Target, a helix-turn-helix transcriptional regulator from Alphaproteobacteria: MANKIDTIFAALADPTRRAVVEQLAAGALPVKALAEPHAMALPSFLRHIEVLETAGLVATRKQGRSRMVALKPHALAPVDGWLDSQRSLWEGRLARLEAVARRLEIETNPMPGRDAPAKPRRDPQR

Starting antibody Fv: VH: EVQLVQSGAEVKKPGDSLKISCKGSGYDFTSLLIGWVRQKPGKGLEWMGIINPLLEEARYSPSSLGQVSISVDKSISTAYLQWSSLKASDTAMYYCARLGDYDPRKRPPLAFAYWGQGTLVTVSS VL: QSVLTQPPSVSAAPGQKVTISCSGSNSKFRYLGFSWYQQLPETAPKLLIYENNKRPSGIPDRFSGSKSGTSATLGITGLQTGDEADYYCGTFDSGIGSWVFGTGTKVTVL

Computed backbone of the complex, before any changes:
């Protein structure tokens, strides 16, 4: 899983490749149409498609005279899983820290009016 | 003109198998994702899944995964929704829907612009 | 899992304006644009608004949409008896890779 995740992150570390993934969100496109908004020669653009295909993020198919590119379903599942895990850990750590702070407040502070630290403002979903 | 034409209404019993269809015309069938949306009696719309007709690969909602199969036959521009064993709770109207055309230079809007007429599936015990 | 909450019903007299809210509970960055659908009685849904505020060809400008944070709003001005229908918001939730529809709002013309 780590090698798969590393490969996916490396493939998506490039803004051109992220834009291509977004362009493909609604269906398949010819390579030439995908390349159009990117200011680079076609051989350079095709290397980006190859990186995405090798990472398992896209697949290509010949259809008539066109080479079509489409997103692979579930290709981001390892990254989604890792991100969900990180969000759960962050939320869980913050909930546990809040519980510990509340327990310590009860055990060590007999006077009212002193509060545990405010709930965390950081939301991993943002 | 883009059209999605679905197969006719079905009356079935629990345990029956069923395959309903959605034929797309007026566009390159392999170019845009087709989804299936369920509407149980008196309830709202529920996305079930979506398929890439070029790759013939589907993705499912959590409630649909393992419960139905989404497939296509590219040679006749048709998408399918299939059950191996129907339940009474599968009684619903089923729509196929296609995403709208978009400028390939930009992120697509990801909205369902075209809808089939619906296939009513009634499963009674 | 994701829920887009809408009021169950709204009503107004002909010629008046109604608004329908659509509230999501997840991060505003997960929702990749809101759409709105009209479902007339015993018909398929019809797209009214996409990308928060855009109208497909053939949709009159008395239908409008807006977004604020994780919430979206559909406005219908000059309400007509033919607008009596169920209205659903929808979005693509990028956090789960899924389309999500709102709970639906019945518009009644008084």
């Amino acid at each position: 899983m780590a090698n798969k995740i590393d490969t996916i992150f490396a493939a998506l570390a490039d803004p051109t490749r992220r834009a291509v993934v977004e362009q493909l969100a609604a269906g398949a496109l010819p390579v030439k149409a995908l390349a159009e908004p990117h200011a680079m020669a076609l051989p350079s653009f095709l290397r980006h498609i190859e990186v995405l295909e090798t990472a398992g993020l896209v697949a290509t198919r010949k259809q008539g005279r066109s080479r079509m590119v489409a997103l692979k379903p579930h290709a981001l599942a390892p990254v989604d899983g890792w991100l969900d895990s990180q969000r759960s850990l962050w939320e869980g750590r913050l909930a546990r820290l809040e519980a510990v702070a509340r327990r310590l407040e009860i055990e060590t502070n007999p006077m009212p009016g002193r509060d545990a630290p405010a709930k965390p403002r950081r939301d991993p979903q943002r | 003109e883009v059209q999605l034409v679905q197969s006719g209404a079905e009356v079935k019993k629990p345990g029956d198998s069923l395959k309903i269809s959605c034929k797309g015309s007026g566009y390159d069938f392999t170019s845009l994702l087709i989804g299936w949306v369920r509407q149980k009696p008196g309830k709202g719309l529920e996305w079930m899944g979506i398929i890439n007709p070029l790759l013939e690969e589907a993705r499912y909602s959590p409630s649909s995964l393992g419960q139905v199969s989404i497939s296509v036959d590219k040679s006749i521009s048709t998408a399918y929704l299939q059950w191996s064993s129907l339940k009474a709770s599968d009684t619903a109207m089923y729509y196929c829907a296609r995403l709208g055309d978009y400028d390939p230079r930009k992120r697509p809007p990801l909205a369902f612009a075209y809808w089939g007429q619906g296939t009513l599936v009634t499963v009674s015990s | 899992q994701s829920v887009l909450t809408q009021p169950p019903s709204v009503s107004a007299a002909p010629g008046q304006k109604v608004t329908i809210s659509c509230s999501g509970s997840n991060s505003k960055f997960r929702y990749l644009g809101f759409s709105w659908y009209q479902q007339l009685p015993e018909t398929a849904p019809k797209l009214l608004i996409y990308e928060n505020n855009k109208r497909p060809s053939g949709i009159p400008d008395r239908f409008s949409g807006s977004k604020s944070g994780t919430s979206a709003t559909l406005g219908i001005t000059g309400l007509q008896t033919g607008d009596e229908a169920d209205y659903y918001c929808g979005t693509f939730d990028s956090g789960i890779g899924s389309w999500v529809f709102g709970t639906g709002t019945k518009v009644t013309v008084l």

The site centered on a small target loop, A26 to L29, just past a helix carrying E22, Q23 and A25. The antibody's heavy chain covered this loop and reached across to strand residues A59, R61, Q63 and A70, and to a second loop, K72 to H74.

Below, antibody residues are marked HC (heavy chain) or LC (light chain), and unmarked residues belong to the target. Numbering runs sequentially along each chain rather than by an antibody scheme. All structures and binding changes were computed, not measured in the lab. Each variant was built on and compared with the template, the best design up to that point.

The first variant was HC R59Y + HC L99W. HC R59, in CDR-H2, rested against H74, while HC L99, in CDR-H3, touched A26. With this pair, the antibody was predicted to bind far more loosely. No reliable binding arrangement emerged, so there were no new contacts to inspect. Tryptophan may have been too bulky beside A26, or tyrosine a poor substitute for the flexible arginine, but the two effects could not be separated.

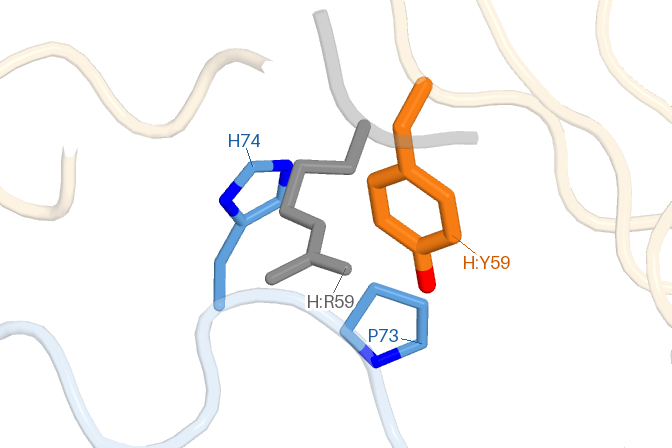
HC R59Y near target P73 and H74, with the old side chain in gray, the new one in orange and target residues in blue. Here and below, any dashes link polar atoms that lie close in one sampled model; some don't hold up in repeat predictions, and the text doesn't count them.

Next came HC N52T, in CDR-H2, where the asparagine only grazed A70 and L71. Following this replacement, the modelled complex was more stable, and the variant became the template. Threonine made the same faint contact, but HC A58 gained a backbone hydrogen bond to H74 and HC R59 settled against P73. The benefit was probably indirect, with the branched threonine helping to position its loop against the target.

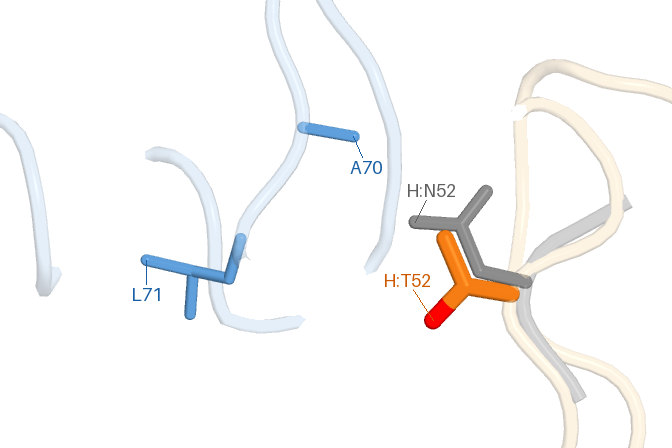
HC N52T beside target A70 and L71.

HC L33S altered a CDR-H1 leucine that lay against A26 and G27 and shared a backbone-to-backbone hydrogen bond with A26. Against the template, it likely lost on binding by a wide margin, and its position on the target became uncertain. Serine has the same backbone groups but little nonpolar surface. The leucine side chain therefore seems to have mattered, perhaps by covering the small target residues and sheltering the hydrogen bond from water.

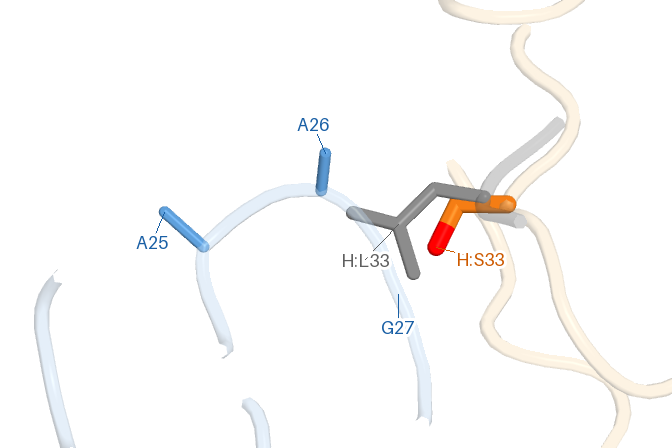
HC L33S with target A25, A26 and G27, the variant overlaid on the earlier design's pose.

HC L54T replaced a CDR-H2 leucine nestled among A28, R61 and M68. It greatly weakened predicted binding, leaving no dependable model of the complex. Alanine, methionine and the hydrocarbon stem of arginine can together form a greasy patch, and the shorter, more polar threonine probably could not fill it.

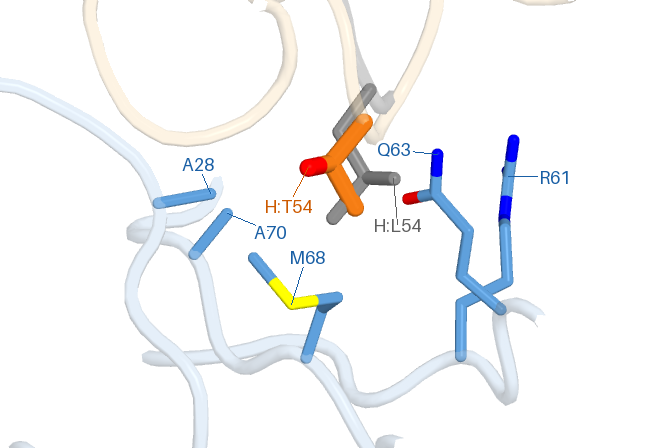
HC L54T among target A28, R61, Q63, M68 and A70.

HC R105G + HC P108G changed CDR-H3 in two places. The arginine lay along E36 and P37, and the proline sat against Q23, A25 and A26. This variant was predicted to hold the target much more loosely. Neither glycine kept a steady contact, and the antibody shifted on the target. HC L33 left G27, and the backbone hydrogen bonds from HC A58 to H74 and from HC P104 to Q23 disappeared. The glycines likely removed contact surface and slackened the loop, though the share of each was unknown.

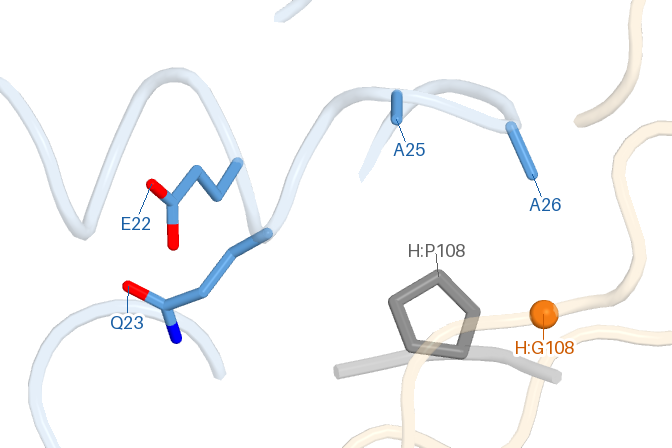
HC P108G near target E22, Q23, A25 and A26.

HC P104K replaced another CDR-H3 proline, which touched L29 and A33 and hydrogen-bonded to Q23 through its backbone. Afterward, the computed complex was about equally stable, and the template was kept. The lysine merely brushed E36, while HC Y102 gained contact with Q23 and G27, including a hydrogen bond to the G27 backbone. Meanwhile, HC L32 left A26, HC R105 left P37, and HC R107 lost its salt bridge with E22. The gains and losses apparently balanced.

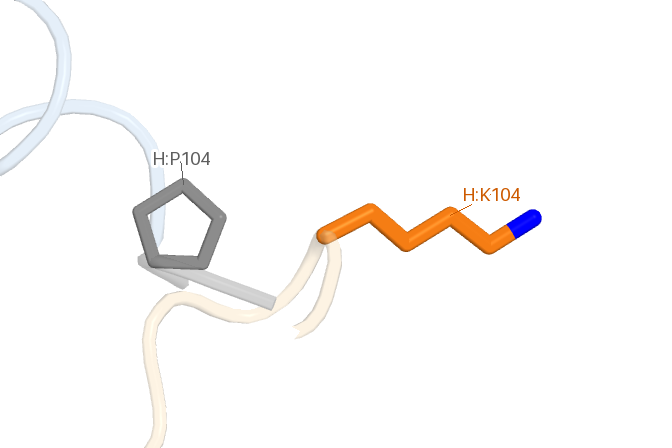
HC P104K, with the old binder overlaid on the new pose and no target residue close enough to draw.

HC S31G removed the side chain of a CDR-H1 serine whose backbone was hydrogen-bonded to that of A28. Compared with the template, it likely lost on binding. The hydrogen bond survived, so the contacts did not explain the result. One possibility is that glycine made the loop more mobile and costlier to fix in its bound shape.

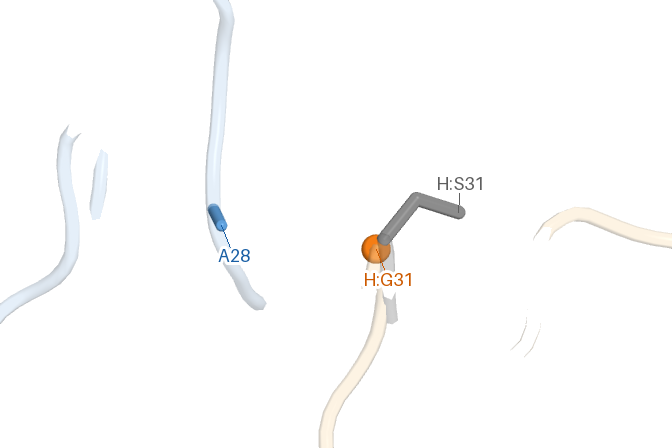
HC S31G next to target A28.

HC R105Y put an aromatic ring in place of the arginine lying along E36 and P37. This replacement weakened binding in the prediction. Tyrosine touched the same residues, but neighboring HC P104 lost contact with L29. A long, flexible, positive side chain may suit the surface near acidic E36 better than a rigid ring. That would also fit the earlier glycine pair, although that variant did not isolate this position.

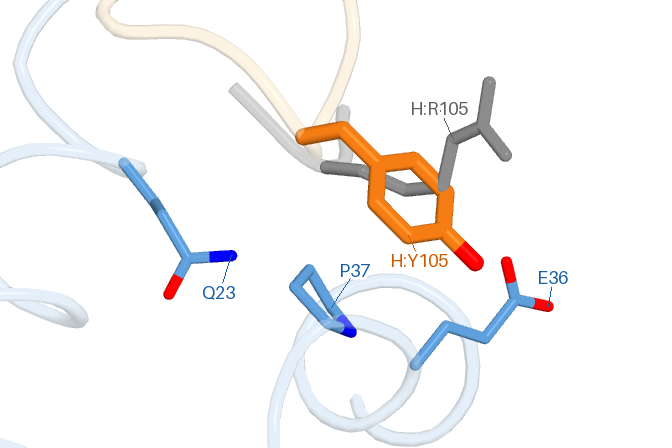
HC R105Y with target Q23, E36 and P37.

HC L55F enlarged a CDR-H2 leucine that fitted among A59, R61, A70 and K72. The resulting antibody was expected to bind far more loosely, and it could not be placed on the target with confidence. Both side chains are hydrophobic, so shape was the likelier problem. The space between the alanines and the long basic side chains may take a leucine but not a broad, flat ring.

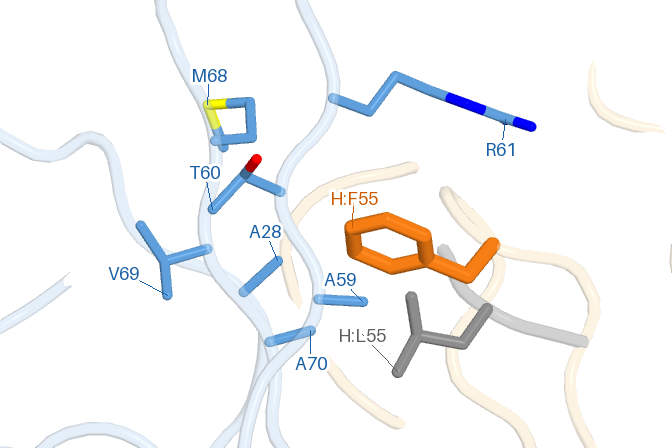
HC L55F near target A28, A59, R61, M68 and A70.

HC D28E + LC G97Q involved both chains. The CDR-H1 aspartate hydrogen-bonded to Q63, whereas the CDR-L3 glycine had no lasting contact with the target. Following these replacements, the predicted complex was more stable, and both were carried into the new template. The glutamate kept the bond to Q63, and the glutamine just reached D80, on a target helix. Longer reach at either position, or a firmer CDR-L3, might have helped, but neither replacement was tested alone.

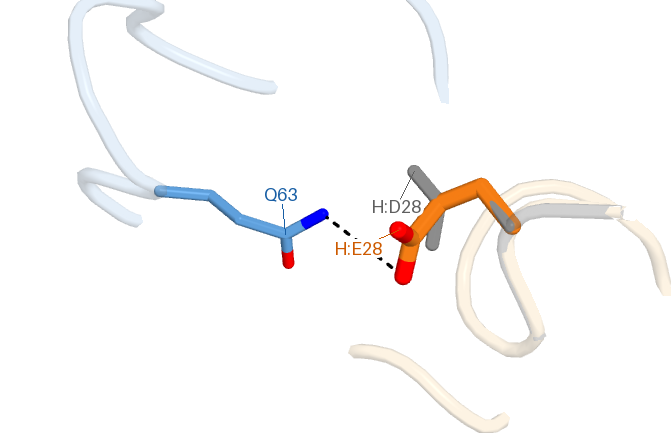
HC D28E beside target Q63.

HC G100A added a methyl group to a CDR-H3 position with no regular target contact. Against the template, it likely tied on binding and was not adopted. The alanine did not engage the target either, and HC P104 lost its contact with A33. The loop seemingly had room for the methyl group but gained nothing from it.

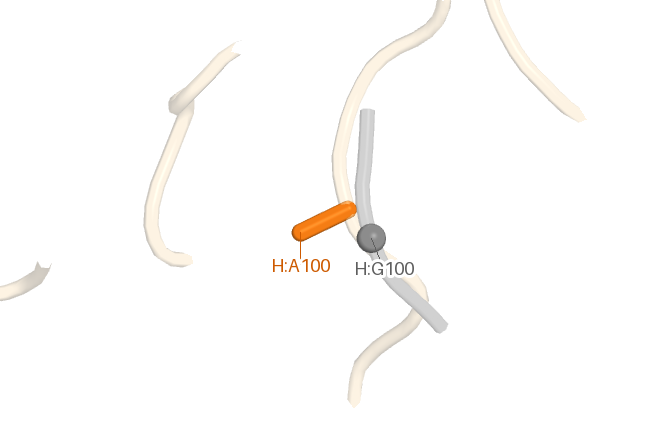
HC G100A, with no target residue near enough to show.

LC F92Q swapped a CDR-L3 phenylalanine, which made no sustained contact with the target, for a polar glutamine. It improved predicted binding and joined the template. The glutamine also stayed clear of the target, but farther along the loop, LC S94 and the backbone of LC G95 formed hydrogen bonds with D80, and LC I96 came against A25. Removing the ring probably let CDR-L3 settle into a shape that met the target more fully.

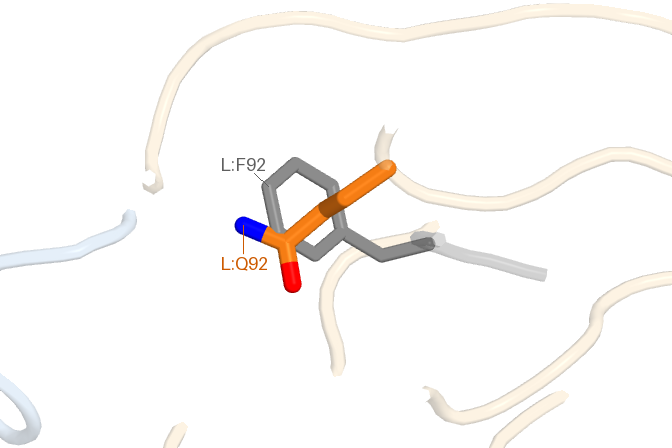
HC-independent replacement LC F92Q, with no target residue within drawing range.

LC S94R then replaced the serine that hydrogen-bonded to D80. This antibody was predicted to bind about as tightly as the template, which stayed in place. Rather than pairing with D80, the arginine skimmed E22 and A25. LC I96 moved from A25 to D80, and acidic LC D93 came close to that like-charged residue. The hydrogen bonds from LC G95 to D80 and from HC R59 to the P73 backbone were lost. The contacts did not readily explain the tie, though it suggested that this loop had more than one workable arrangement.

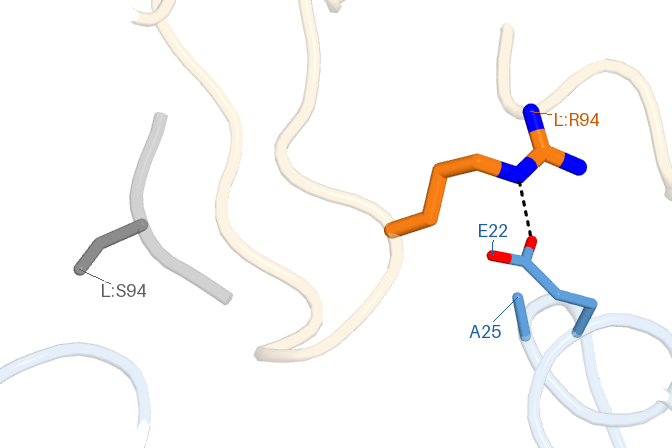
LC S94R near target E22 and A25, with the old binder overlaid on the new pose.

HC L33Y returned to the leucine that covered A26 and G27 and paired with the A26 backbone. With tyrosine there, the modelled complex was less stable. The new residue kept those interactions, added contact with A25 and hydrogen-bonded to the L24 backbone, while HC T52 gained contact with P73. However, HC A58 and HC R59 lost their hydrogen bonds to H74 and P73, and HC P108 left Q23. The larger ring likely gained locally at its neighbors' expense. Together with the serine result, this pointed to a preference for a medium-sized nonpolar side chain.

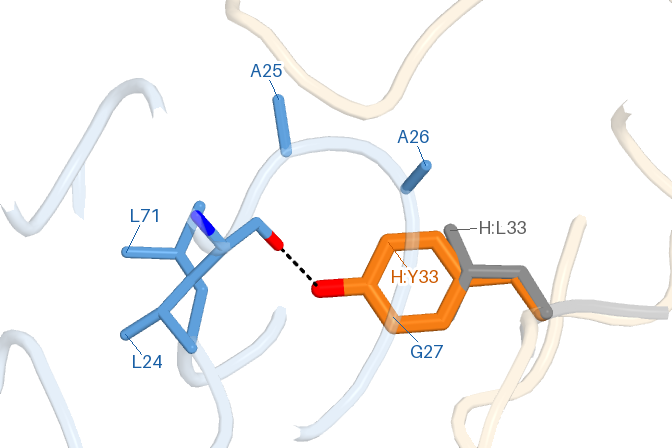
HC L33Y with target L24, A25, A26, G27 and L71.

HC E57L replaced a CDR-H2 glutamate that formed a salt bridge with K72 and leaned on P73. Set against the template, it likely tied on binding and was not carried forward. Leucine kept the P73 contact without the salt bridge. That charge pair may have been worth little, as is common when water competes for both partners, or nonpolar contact with the proline may have compensated.

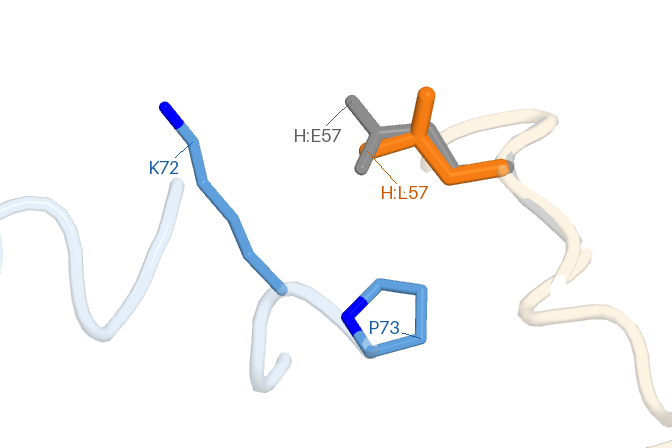
HC E57L beside target K72 and P73.

HC L54D introduced a negative charge at the leucine that sat among A28, R61 and M68. It sharply weakened computed binding. The aspartate still touched A28 and made a backbone hydrogen bond to R61, but it formed no salt bridge and lost M68. HC K74 also came near the like-charged R61. As with threonine, a short polar side chain seemed unable to replace the leucine's hydrophobic fit, even with an arginine next door.

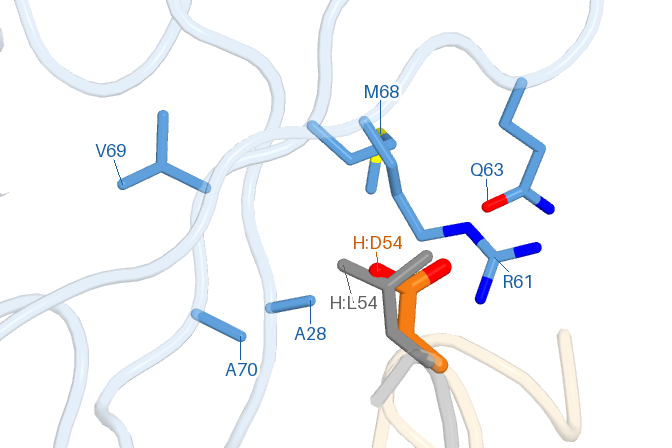
HC L54D among target A28, R61, Q63, M68, V69 and A70.

LC I96V trimmed a CDR-L3 isoleucine that contacted A25, L71 and L76. The variant was predicted to bind much like the template and was not kept. Valine held only the L76 contact, and LC Q97 lost a hydrogen bond to the A25 backbone. Those interactions apparently contributed little, or were offset in ways the contacts did not show.

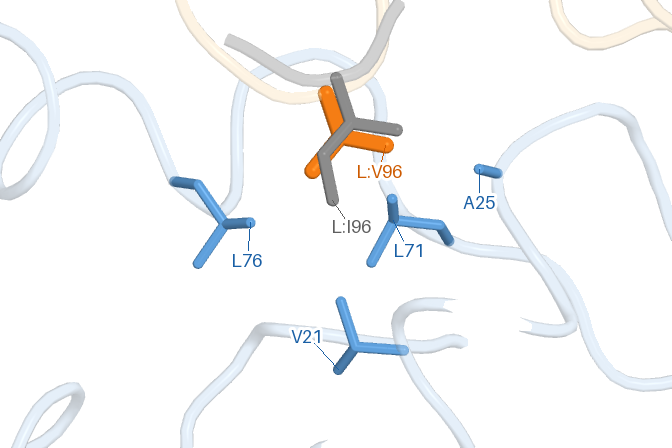
LC I96V near target V21, A25, L71 and L76.

The best design overall carried HC D28E + HC N52T + LC F92Q + LC G97Q. It was predicted to bind far better than the starting antibody, with a confidently modelled interface.

Final design: VH: EVQLVQSGAEVKKPGDSLKISCKGSGYEFTSLLIGWVRQKPGKGLEWMGIITPLLEEARYSPSSLGQVSISVDKSISTAYLQWSSLKASDTAMYYCARLGDYDPRKRPPLAFAYWGQGTLVTVSS VL: QSVLTQPPSVSAAPGQKVTISCSGSNSKFRYLGFSWYQQLPETAPKLLIYENNKRPSGIPDRFSGSKSGTSATLGITGLQTGDEADYYCGTQDSGIQSWVFGTGTKVTVL

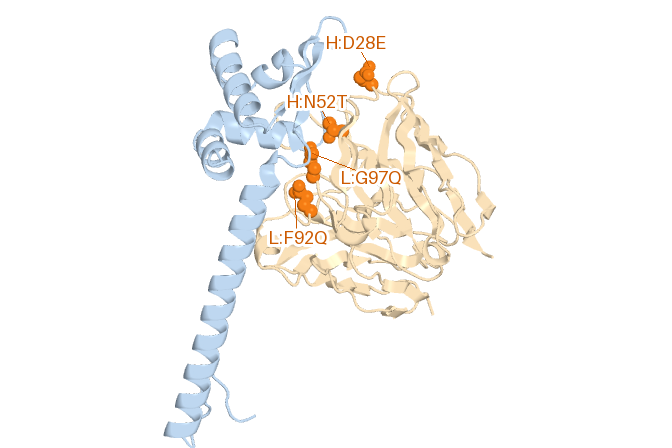
The whole final complex, with the target in pale blue, the antibody in pale orange and the side chains that differ from the start as orange spheres.

For this target, the predictions favored a core of closely fitted, medium-sized nonpolar side chains: HC L33 over A26 and G27, HC L54 against A28, R61 and M68, and HC L55 among A59, R61, A70 and K72. Backbone hydrogen bonds from HC S31 to A28 and from HC L33 to A26 accompanied that core. Around it, they favored arginine at HC 105 near E36 and P37, and threonine at HC 52, probably to seat CDR-H2 against P73 and H74. Glutamine at LC 92 appeared to help bring CDR-L3 toward A25 and D80, and the HC E28 and LC Q97 pair was also preferred. HC 57, HC 100, HC 104, LC 94 and LC 96 each tolerated the one alternative tried.

The predictions argued against short polar residues at HC 33 and HC 54, aromatic rings at HC 33, HC 55 and HC 105, and glycine at HC 31. They also disfavored HC R59Y + HC L99W and HC R105G + HC P108G as pairs. Overall, they favored keeping the leucine core and adjusting residues with little or no target contact that could help position the surrounding loops.